Designing a minibinder against [ribosomal protein bS18]-alanine N-acetyltransferase

The target is [ribosomal protein bS18]-alanine N-acetyltransferase, with the sequence: MNTISILSTTDLPAAWQIEQRAHAFPWSEKTFFGNQGERYLNLKLTADDRMAAFAITQVVLDEATLFNIAVDPDFQRRGLGRMLLEHLIDELETRGVVTLWLEVRASNAAAIALYESLGFNEATIRRNYYPTAQGHEDAIIMALPISM

The starting minibinder has the sequence: SEIEEALQKLVDVVAEGGEENEDEIEEAFEEFAEKLEEEDPELAEEVSELFEEFIKQLGPHGEIIFLMILSRLEKYKGLKEFVELVKKKVFENR

Structure prediction before any mutation:
Amino acid sequence: MNTISILSTTDLPAAWQIEQRAHAFPWSEKTFFGNQGERYLNLKLTADDRMAAFAITQVVLDEATLFNIAVDPDFQRRGLGRMLLEHLIDELETRGVVTLWLEVRASNAAAIALYESLGFNEATIRRNYYPTAQGHEDAIIMALPISM
Amino acid sequence: SEIEEALQKLVDVVAEGGEENEDEIEEAFEEFAEKLEEEDPELAEEVSELFEEFIKQLGPHGEIIFLMILSRLEKYKGLKEFVELVKKKVFENR
């Protein structure tokens, strides 16, 4: 059974493990534990009584930015990332948010396709923004207009 | 215009980047916000709130927040074309 709820401070150690397991270039511990607080709408997805995914989102005025999203490798390729994003978008709409922003590596074709299928559009490109093992690659900034 | 000149100065300082420029960025923003407040105090307040988060996130996160600021400024009459040129300068060409 999959349940989506608020990622609380007591959830952070488990989410931190997912961050380190899921990302090739994880956030530092300081950054991860610092992106919490009043202006955040942070969500977790629990599958079979175990945290499987989380999303870190900041809300300012009527706009939101998805700073980080991760699905535990043990739970990947089961649609949980999409499920978490759909829930996030619904919650943002209920809160009166009109735009959700994100950044994605230009090479991440699967994530880009997912975001486009949810209605995200490319807003701009940051050249050579993300480090890679061989240098840098572009970041794509995407925006989702959220309507009633 | 005075608003466009102040915005251009802010954009130039932000484009130079770096945490060591924080004081210059804040000063340029205060000058811009003062001019904007004279014409549209509600928009100036909204942009100032976004700027607070921008300054906390100087670096990669900050640039998306700065894009949010620029996009909101398109609401101010006569800035849309200027903001579009600025977005290309800041994000596409570095």

All structures and binding outcomes described here are computed predictions, and none has been measured in the laboratory.

Round 1 takes the starting design as its baseline and makes the replacement L67->F in binder helix 4, where the leucine rests against target W101 and I141. With L67->F installed, the design is predicted to be a far superior binder. The phenylalanine keeps both partners and also reaches target A123 and T124, so the gain probably comes from covering more of these strands with a broad nonpolar ring. This variant becomes the baseline.

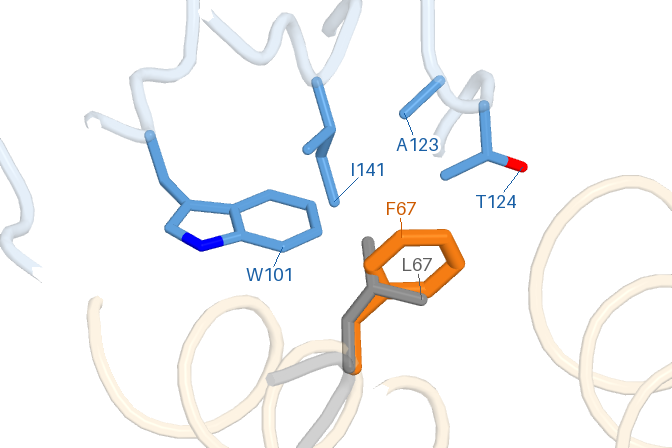
Binder L67->F, with the old side chain in gray, the new one in orange, and target W101, A123, T124 and I141 in blue. Here and below, any dashes link polar atoms that lie close in one sampled model; some don't hold up in repeat predictions, and the text doesn't count them.

Round 2 combines P60->Y/I64->D/M68->A/R94->W. In helix 4, binder I64 nestles among target T65, W101, L102, E103 and I141, and M68 meets target E63 and W101. In the loops, binder P60 makes a backbone hydrogen bond to target Y129, and R94 grazes target R127. Basically, the set pushes predicted binding sharply downward. The binder can no longer be placed reliably on the target. Burying a charge at position 64 is a plausible cause, though the replacements cannot be judged separately.

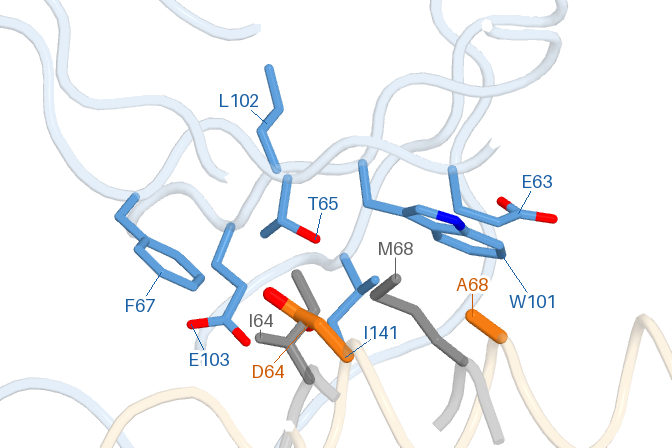
Binder I64->D/M68->A near target E63, T65, W101 and I141.

Round 3 tries F67->H on the binder ring that covers target W101, A123, T124 and I141. Placed in the baseline, it shifts predicted binding unfavorably. Histidine retains only W101 and I141, suggesting that a smaller, more polar ring covers this surface less well.

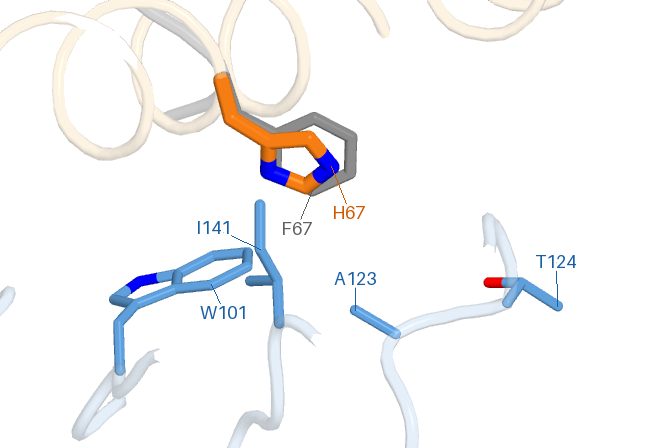
Binder F67->H beside target W101, A123, T124 and I141.

Round 4 makes I64->A, shortening the binder side chain that lies among target T65, W101, L102, E103 and I141. In predicted binding, the advantage goes to the baseline by a wide margin. No dependable model of the complex emerges. Because this replacement is made alone, it points to the bulk of I64 as an anchor of the interface.

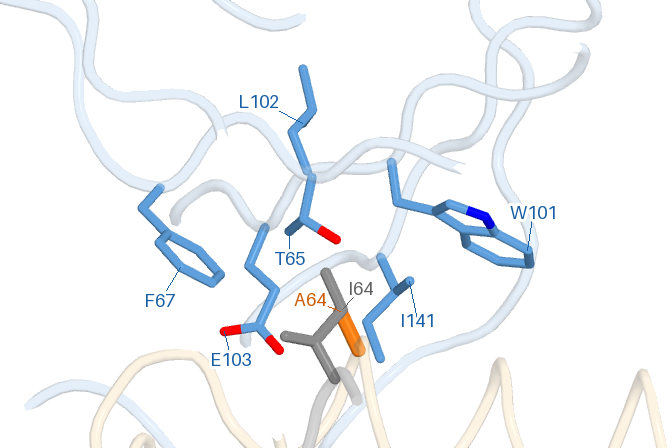
Binder I64->A among target T65, W101, L102, E103 and I141.

Round 5 applies E53->S/I65->F/M68->F/N93->Y. Binder E53, in helix 3, forms a salt bridge with target R39 and a hydrogen bond with target Q58. Binder I65 brushes target Q58 and F67, M68 lies against target E63 and W101, and N93 has no stable partner. Relative to the baseline, predicted affinity decreases steeply. The bound arrangement becomes uncertain, leaving no contacts to interpret. The new rings may crowd helix 4, or the loss of glutamate may matter.

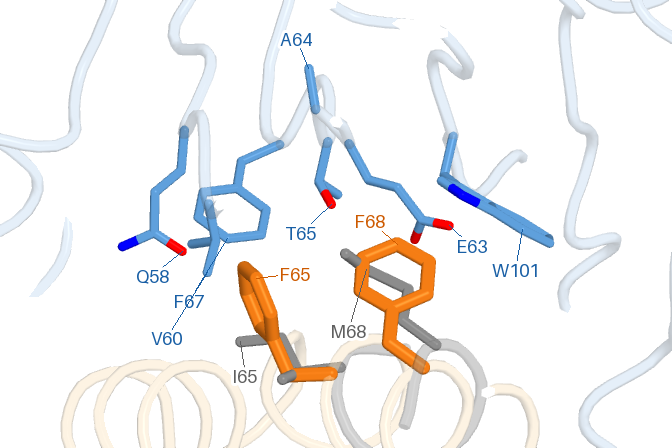
Binder I65->F/M68->F near target Q58, E63, F67 and W101.

Round 6 introduces F67->M/R72->Y/F91->I/N93->H. Binder F67 covers the patch around target W101, and R72 forms salt bridges with target D62 and E63. Binder F91, in helix 5, leans on target T124 and R126, while N93 makes no lasting contact. With these installed, the design is expected to be a far inferior binder. Its position on the target is unresolved. Losing aromatic surface and charge pairing together could explain this, but no single replacement can be blamed.

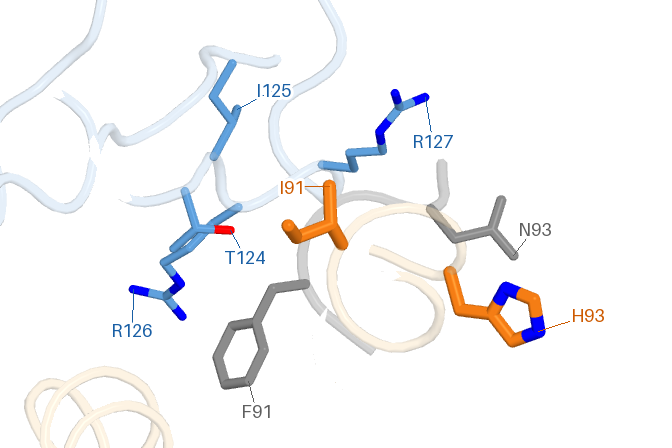
Binder F91->I/N93->H alongside target T124, I125, R126 and R127.

Round 7 tests M68->I, where the binder's methionine touches target E63 and W101. In essence, the replacement pushes predicted binding upward. Isoleucine meets the same residues, so the contacts alone do not explain the gain. One possibility is that a compact, branched side chain fits beside the tryptophan while giving up less freedom of motion than methionine. I68 joins F67 in the baseline.

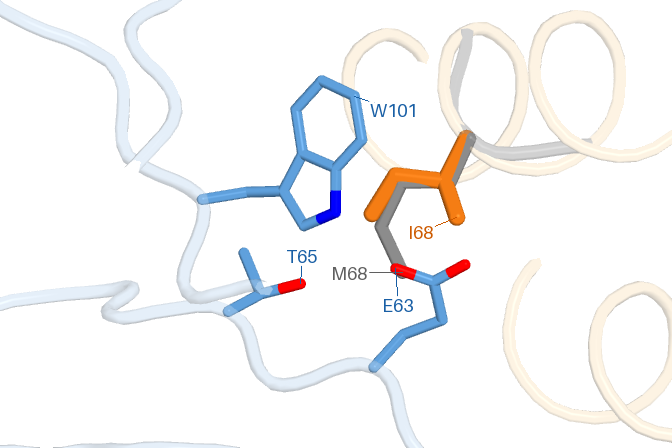
Binder M68->I beside target E63, T65 and W101.

Round 8 makes E63->D in binder helix 4, shortening a glutamate that lies along target R126 and pairs with its charge. Placed in the baseline, it leaves predicted binding about where it was. Aspartate preserves the salt bridge, probably because the flexible arginine can accommodate either length. The baseline keeps its glutamate.

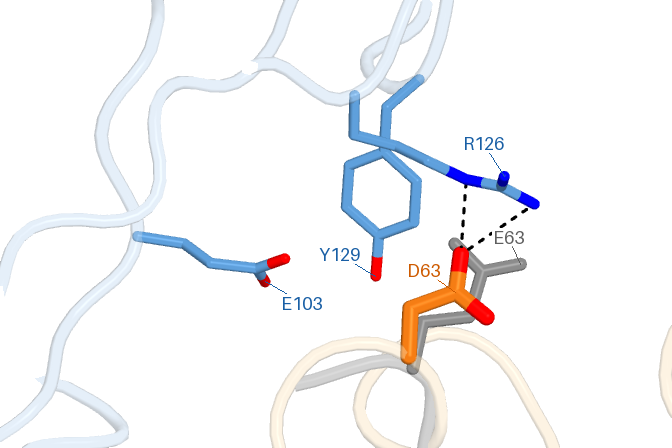
Binder E63->D with target E103, R126 and Y129.

Round 9 combines V13->L/E37->K/P60->Q/K75->R. Binder V13, E37 and K75, in helices 1, 2 and 4, have no persistent contact with the target, whereas loop residue P60 has a backbone hydrogen bond to target Y129. Against the baseline, the advantage in predicted binding goes to the variant. Q60 now touches target T31 instead, and R75 just reaches target D62 and E63, while L13 and K37 remain unengaged. The new loop contact or an arginine near the acidic pair might help, but neither is tested alone. All four replacements enter the baseline.

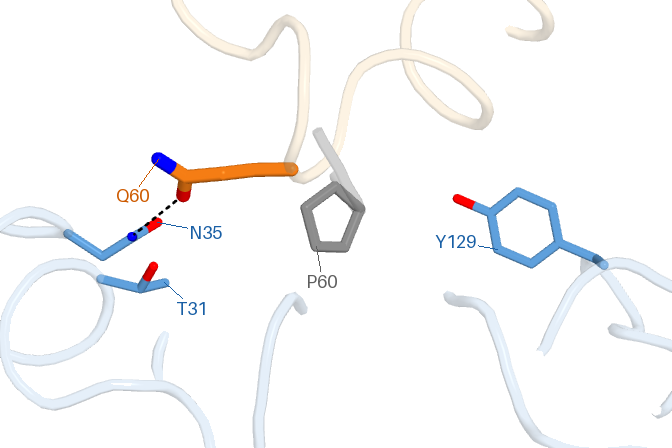
Binder P60->Q near target T31, N35 and Y129.

Round 10 applies E46->V/H61->L/R72->K/E92->I. Binder E46, in helix 3, touches target L61. Binder H61, in helix 4, sits against target W27 and F67 and hydrogen bonds to target N35. Binder R72 pairs with target D62 and E63, and E92 skims target T124, I125 and R127. Compared with the baseline, computed affinity decreases. The new residues keep most of these partners, but the leucine cannot make the bond to N35. Elsewhere, binder E49, L50 and Q60 lose touch with target V60, L61 and T31, respectively. Several small losses may be adding up.

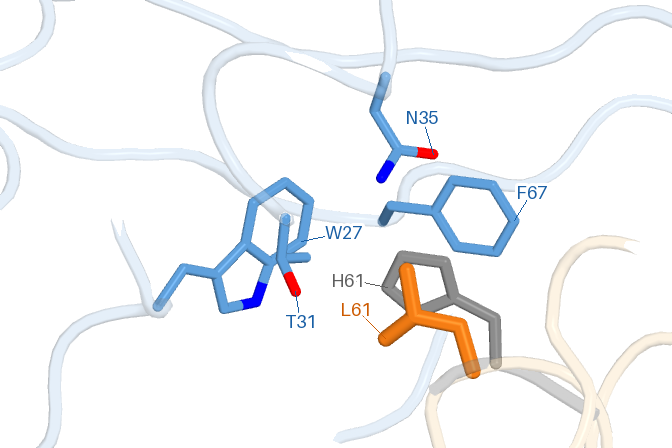
Binder H61->L beside target W27, T31, N35 and F67.

Round 11 repeats E63->D in the present baseline, where the binder's glutamate pairs with target R126 and touches target Y129. With aspartate installed, the design is predicted to be an equivalent binder. The salt bridge again survives, although the contact with Y129 does not, which suggests that chain length matters little while the charges still meet. The replacement is not kept.

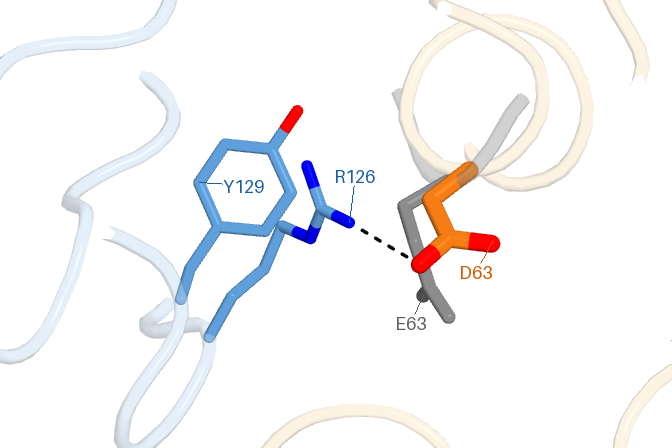
Binder E63->D next to target R126 and Y129.

Round 12 tries E53->Q in helix 3, where the binder's glutamate forms a salt bridge with target R39, hydrogen bonds to target Q58 and touches target V60. Basically, this moves predicted binding neither up nor down. Glutamine stays against all three and keeps the hydrogen bond, while the salt bridges from binder positions 53 and 52 to R39 disappear. The charge here therefore seems dispensable. The baseline retains E53.

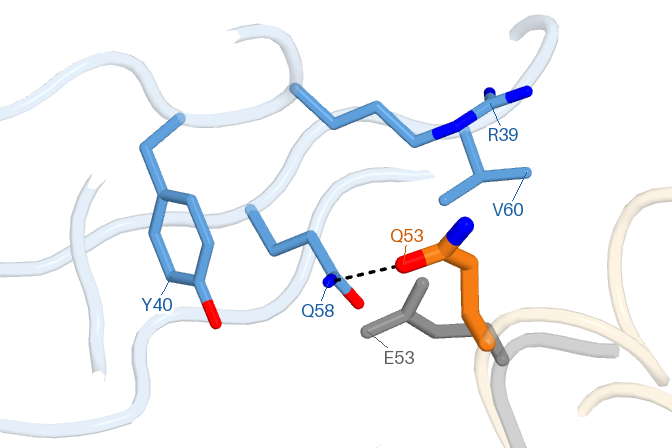
Binder E53->Q among target R39, Y40, Q58 and V60.

Round 13 makes H61->F at the binder histidine that meets target W27 and F67 and bonds to target N35. In the baseline, this replacement leaves modelled binding essentially unchanged. Phenylalanine keeps the aromatic neighbors and adds target T31, while binder Q57 picks up a hydrogen bond to N35. These gains may offset the loss of the histidine's own bond. H61 stays.

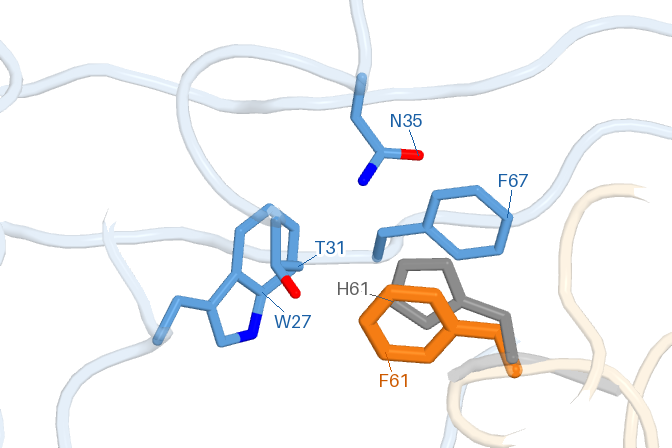
Binder H61->F with target W27, T31, N35 and F67.

Round 14 tests I64->N at the binder isoleucine surrounded by target T65, W101, L102, E103 and I141. Between variant and baseline, predicted binding favors the baseline. Asparagine makes a hydrogen bond to T65 and a backbone hydrogen bond with E103, but it loses L102, and binder F67 parts from target I141. Polar groups must shed water to enter such a site, and the new bonds apparently do not repay that cost and the lost nonpolar fit.

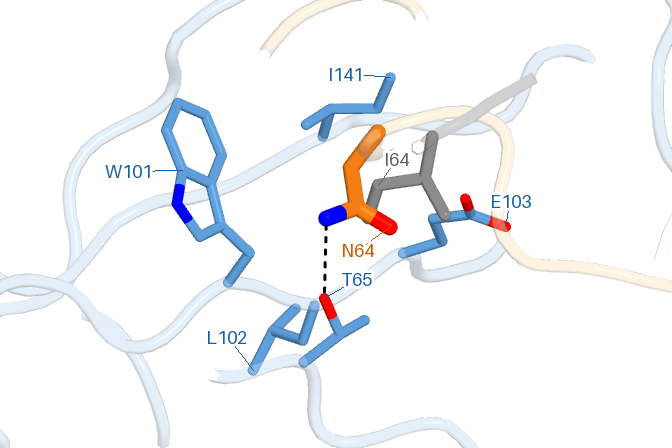
Binder I64->N among target T65, W101, L102, E103 and I141.

Round 15 introduces I68->K, where the binder's isoleucine rests on target E63 and W101. With the baseline as reference, predicted affinity decreases. Lysine keeps both contacts and hydrogen bonds to target T65, yet forms no salt bridge with the neighboring glutamate. Binder Q60 also loses target T31. A partly buried charge without a partner is a likely liability.

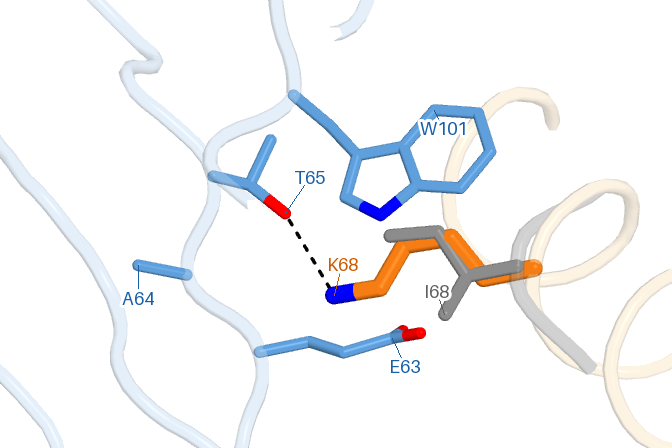
Binder I68->K beside target E63, A64, T65 and W101.

Round 16 makes E92->D in binder helix 5, where the glutamate only grazes target T124, I125 and R127. With E92->D installed, the design is expected to bind about equally well. Aspartate still brushes T124 and I125, as befits an edge position that probably contributes little. The baseline is unchanged.

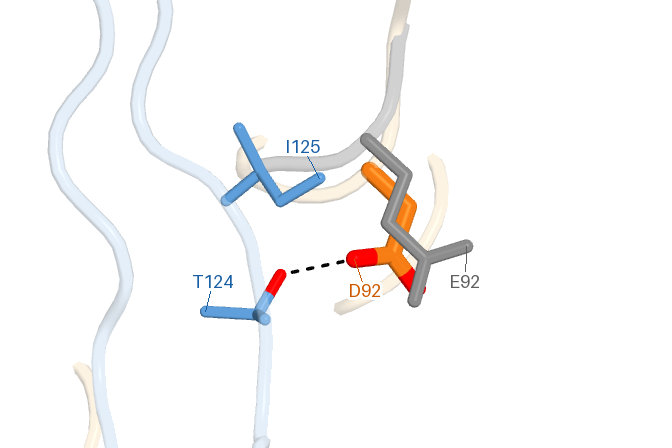
Binder E92->D near target T124 and I125.

Round 17 tries I64->T at the binder isoleucine that contacts target T65, W101, L102, E103 and I141. In short, it pushes predicted binding downward. Threonine hydrogen bonds to E103 but no longer reaches T65, W101 or L102, and binder F67 again loses target I141. Threonine and asparagine both cost less than alanine did in an earlier baseline, which suggests that partly filling this site helps, although a larger nonpolar side chain serves better.

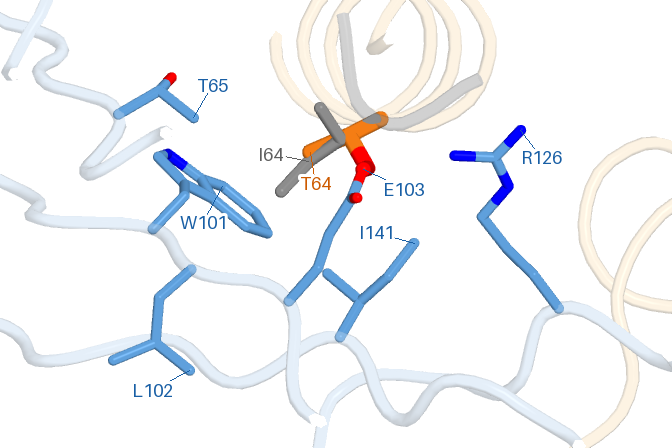
Binder I64->T with target T65, W101, L102, E103 and I141.

Round 18 tests F67->N on the binder ring that spans target W101, A123, T124 and I141. Placed in the baseline, it shifts computed binding unfavorably. Asparagine holds on to I141 alone. As with histidine, the side chain is probably too small and polar to cover the patch, and F67 is retained.

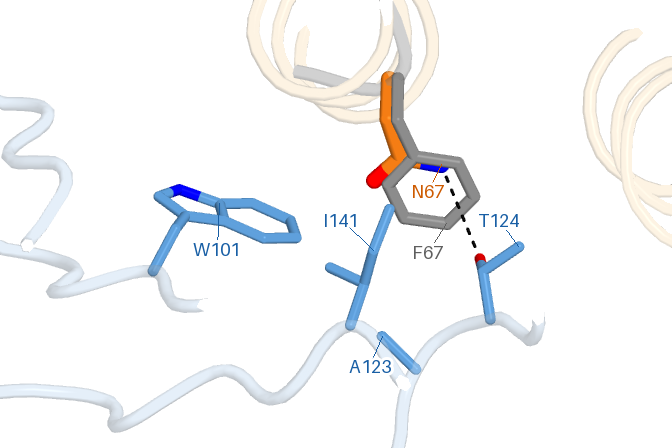
Binder F67->N beside target W101, A123, T124 and I141.

The best design overall is the baseline established in round 9, which carries V13->L/E37->K/P60->Q/L67->F/M68->I/K75->R. It is predicted to bind far better than the starting design, and its interface is modelled with confidence.

Its sequence is: SEIEEALQKLVDLVAEGGEENEDEIEEAFEEFAEKLKEEDPELAEEVSELFEEFIKQLGQHGEIIFFIILSRLERYKGLKEFVELVKKKVFENR

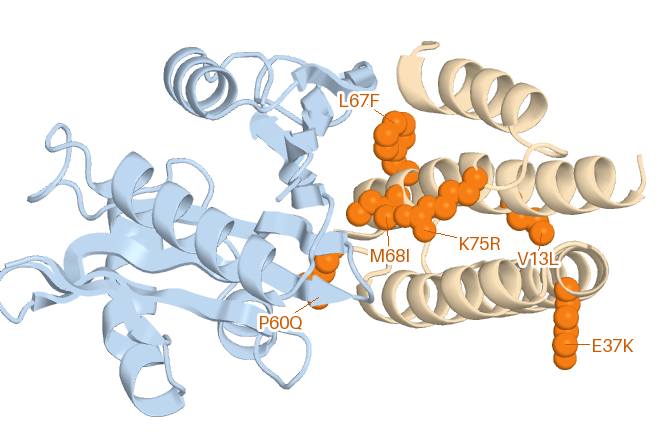
The whole final complex, with the target in pale blue, the binder in pale orange and the side chains that differ from the start as orange spheres.

The predictions favor, above all, a nonpolar face on binder helix 4 set against the target strands around W101 and I141. Of the side chains tried, isoleucine serves best at position 64, phenylalanine at 67 and isoleucine at 68. Smaller or more polar residues at 64 and 67, and lysine at 68, lower predicted binding, even when they add hydrogen bonds.

Around this core, the favored design pairs an acid at binder position 63 with target R126, and binder R72 with target D62 and E63, although R72 is never varied alone. Binder helix 3 lies over target V60 and L61 and offers acidic side chains to target R39. This rim appears more forgiving: the predictions accept glutamate or aspartate at binder positions 63 and 92, glutamate or glutamine at 53, and histidine or phenylalanine at 61, facing target W27 and F67. Binder Q60 and R75 are supported only as part of a group. What the predictions most consistently disfavor is shrinking the nonpolar core, putting polar or charged groups into it, or replacing several well-engaged residues at once.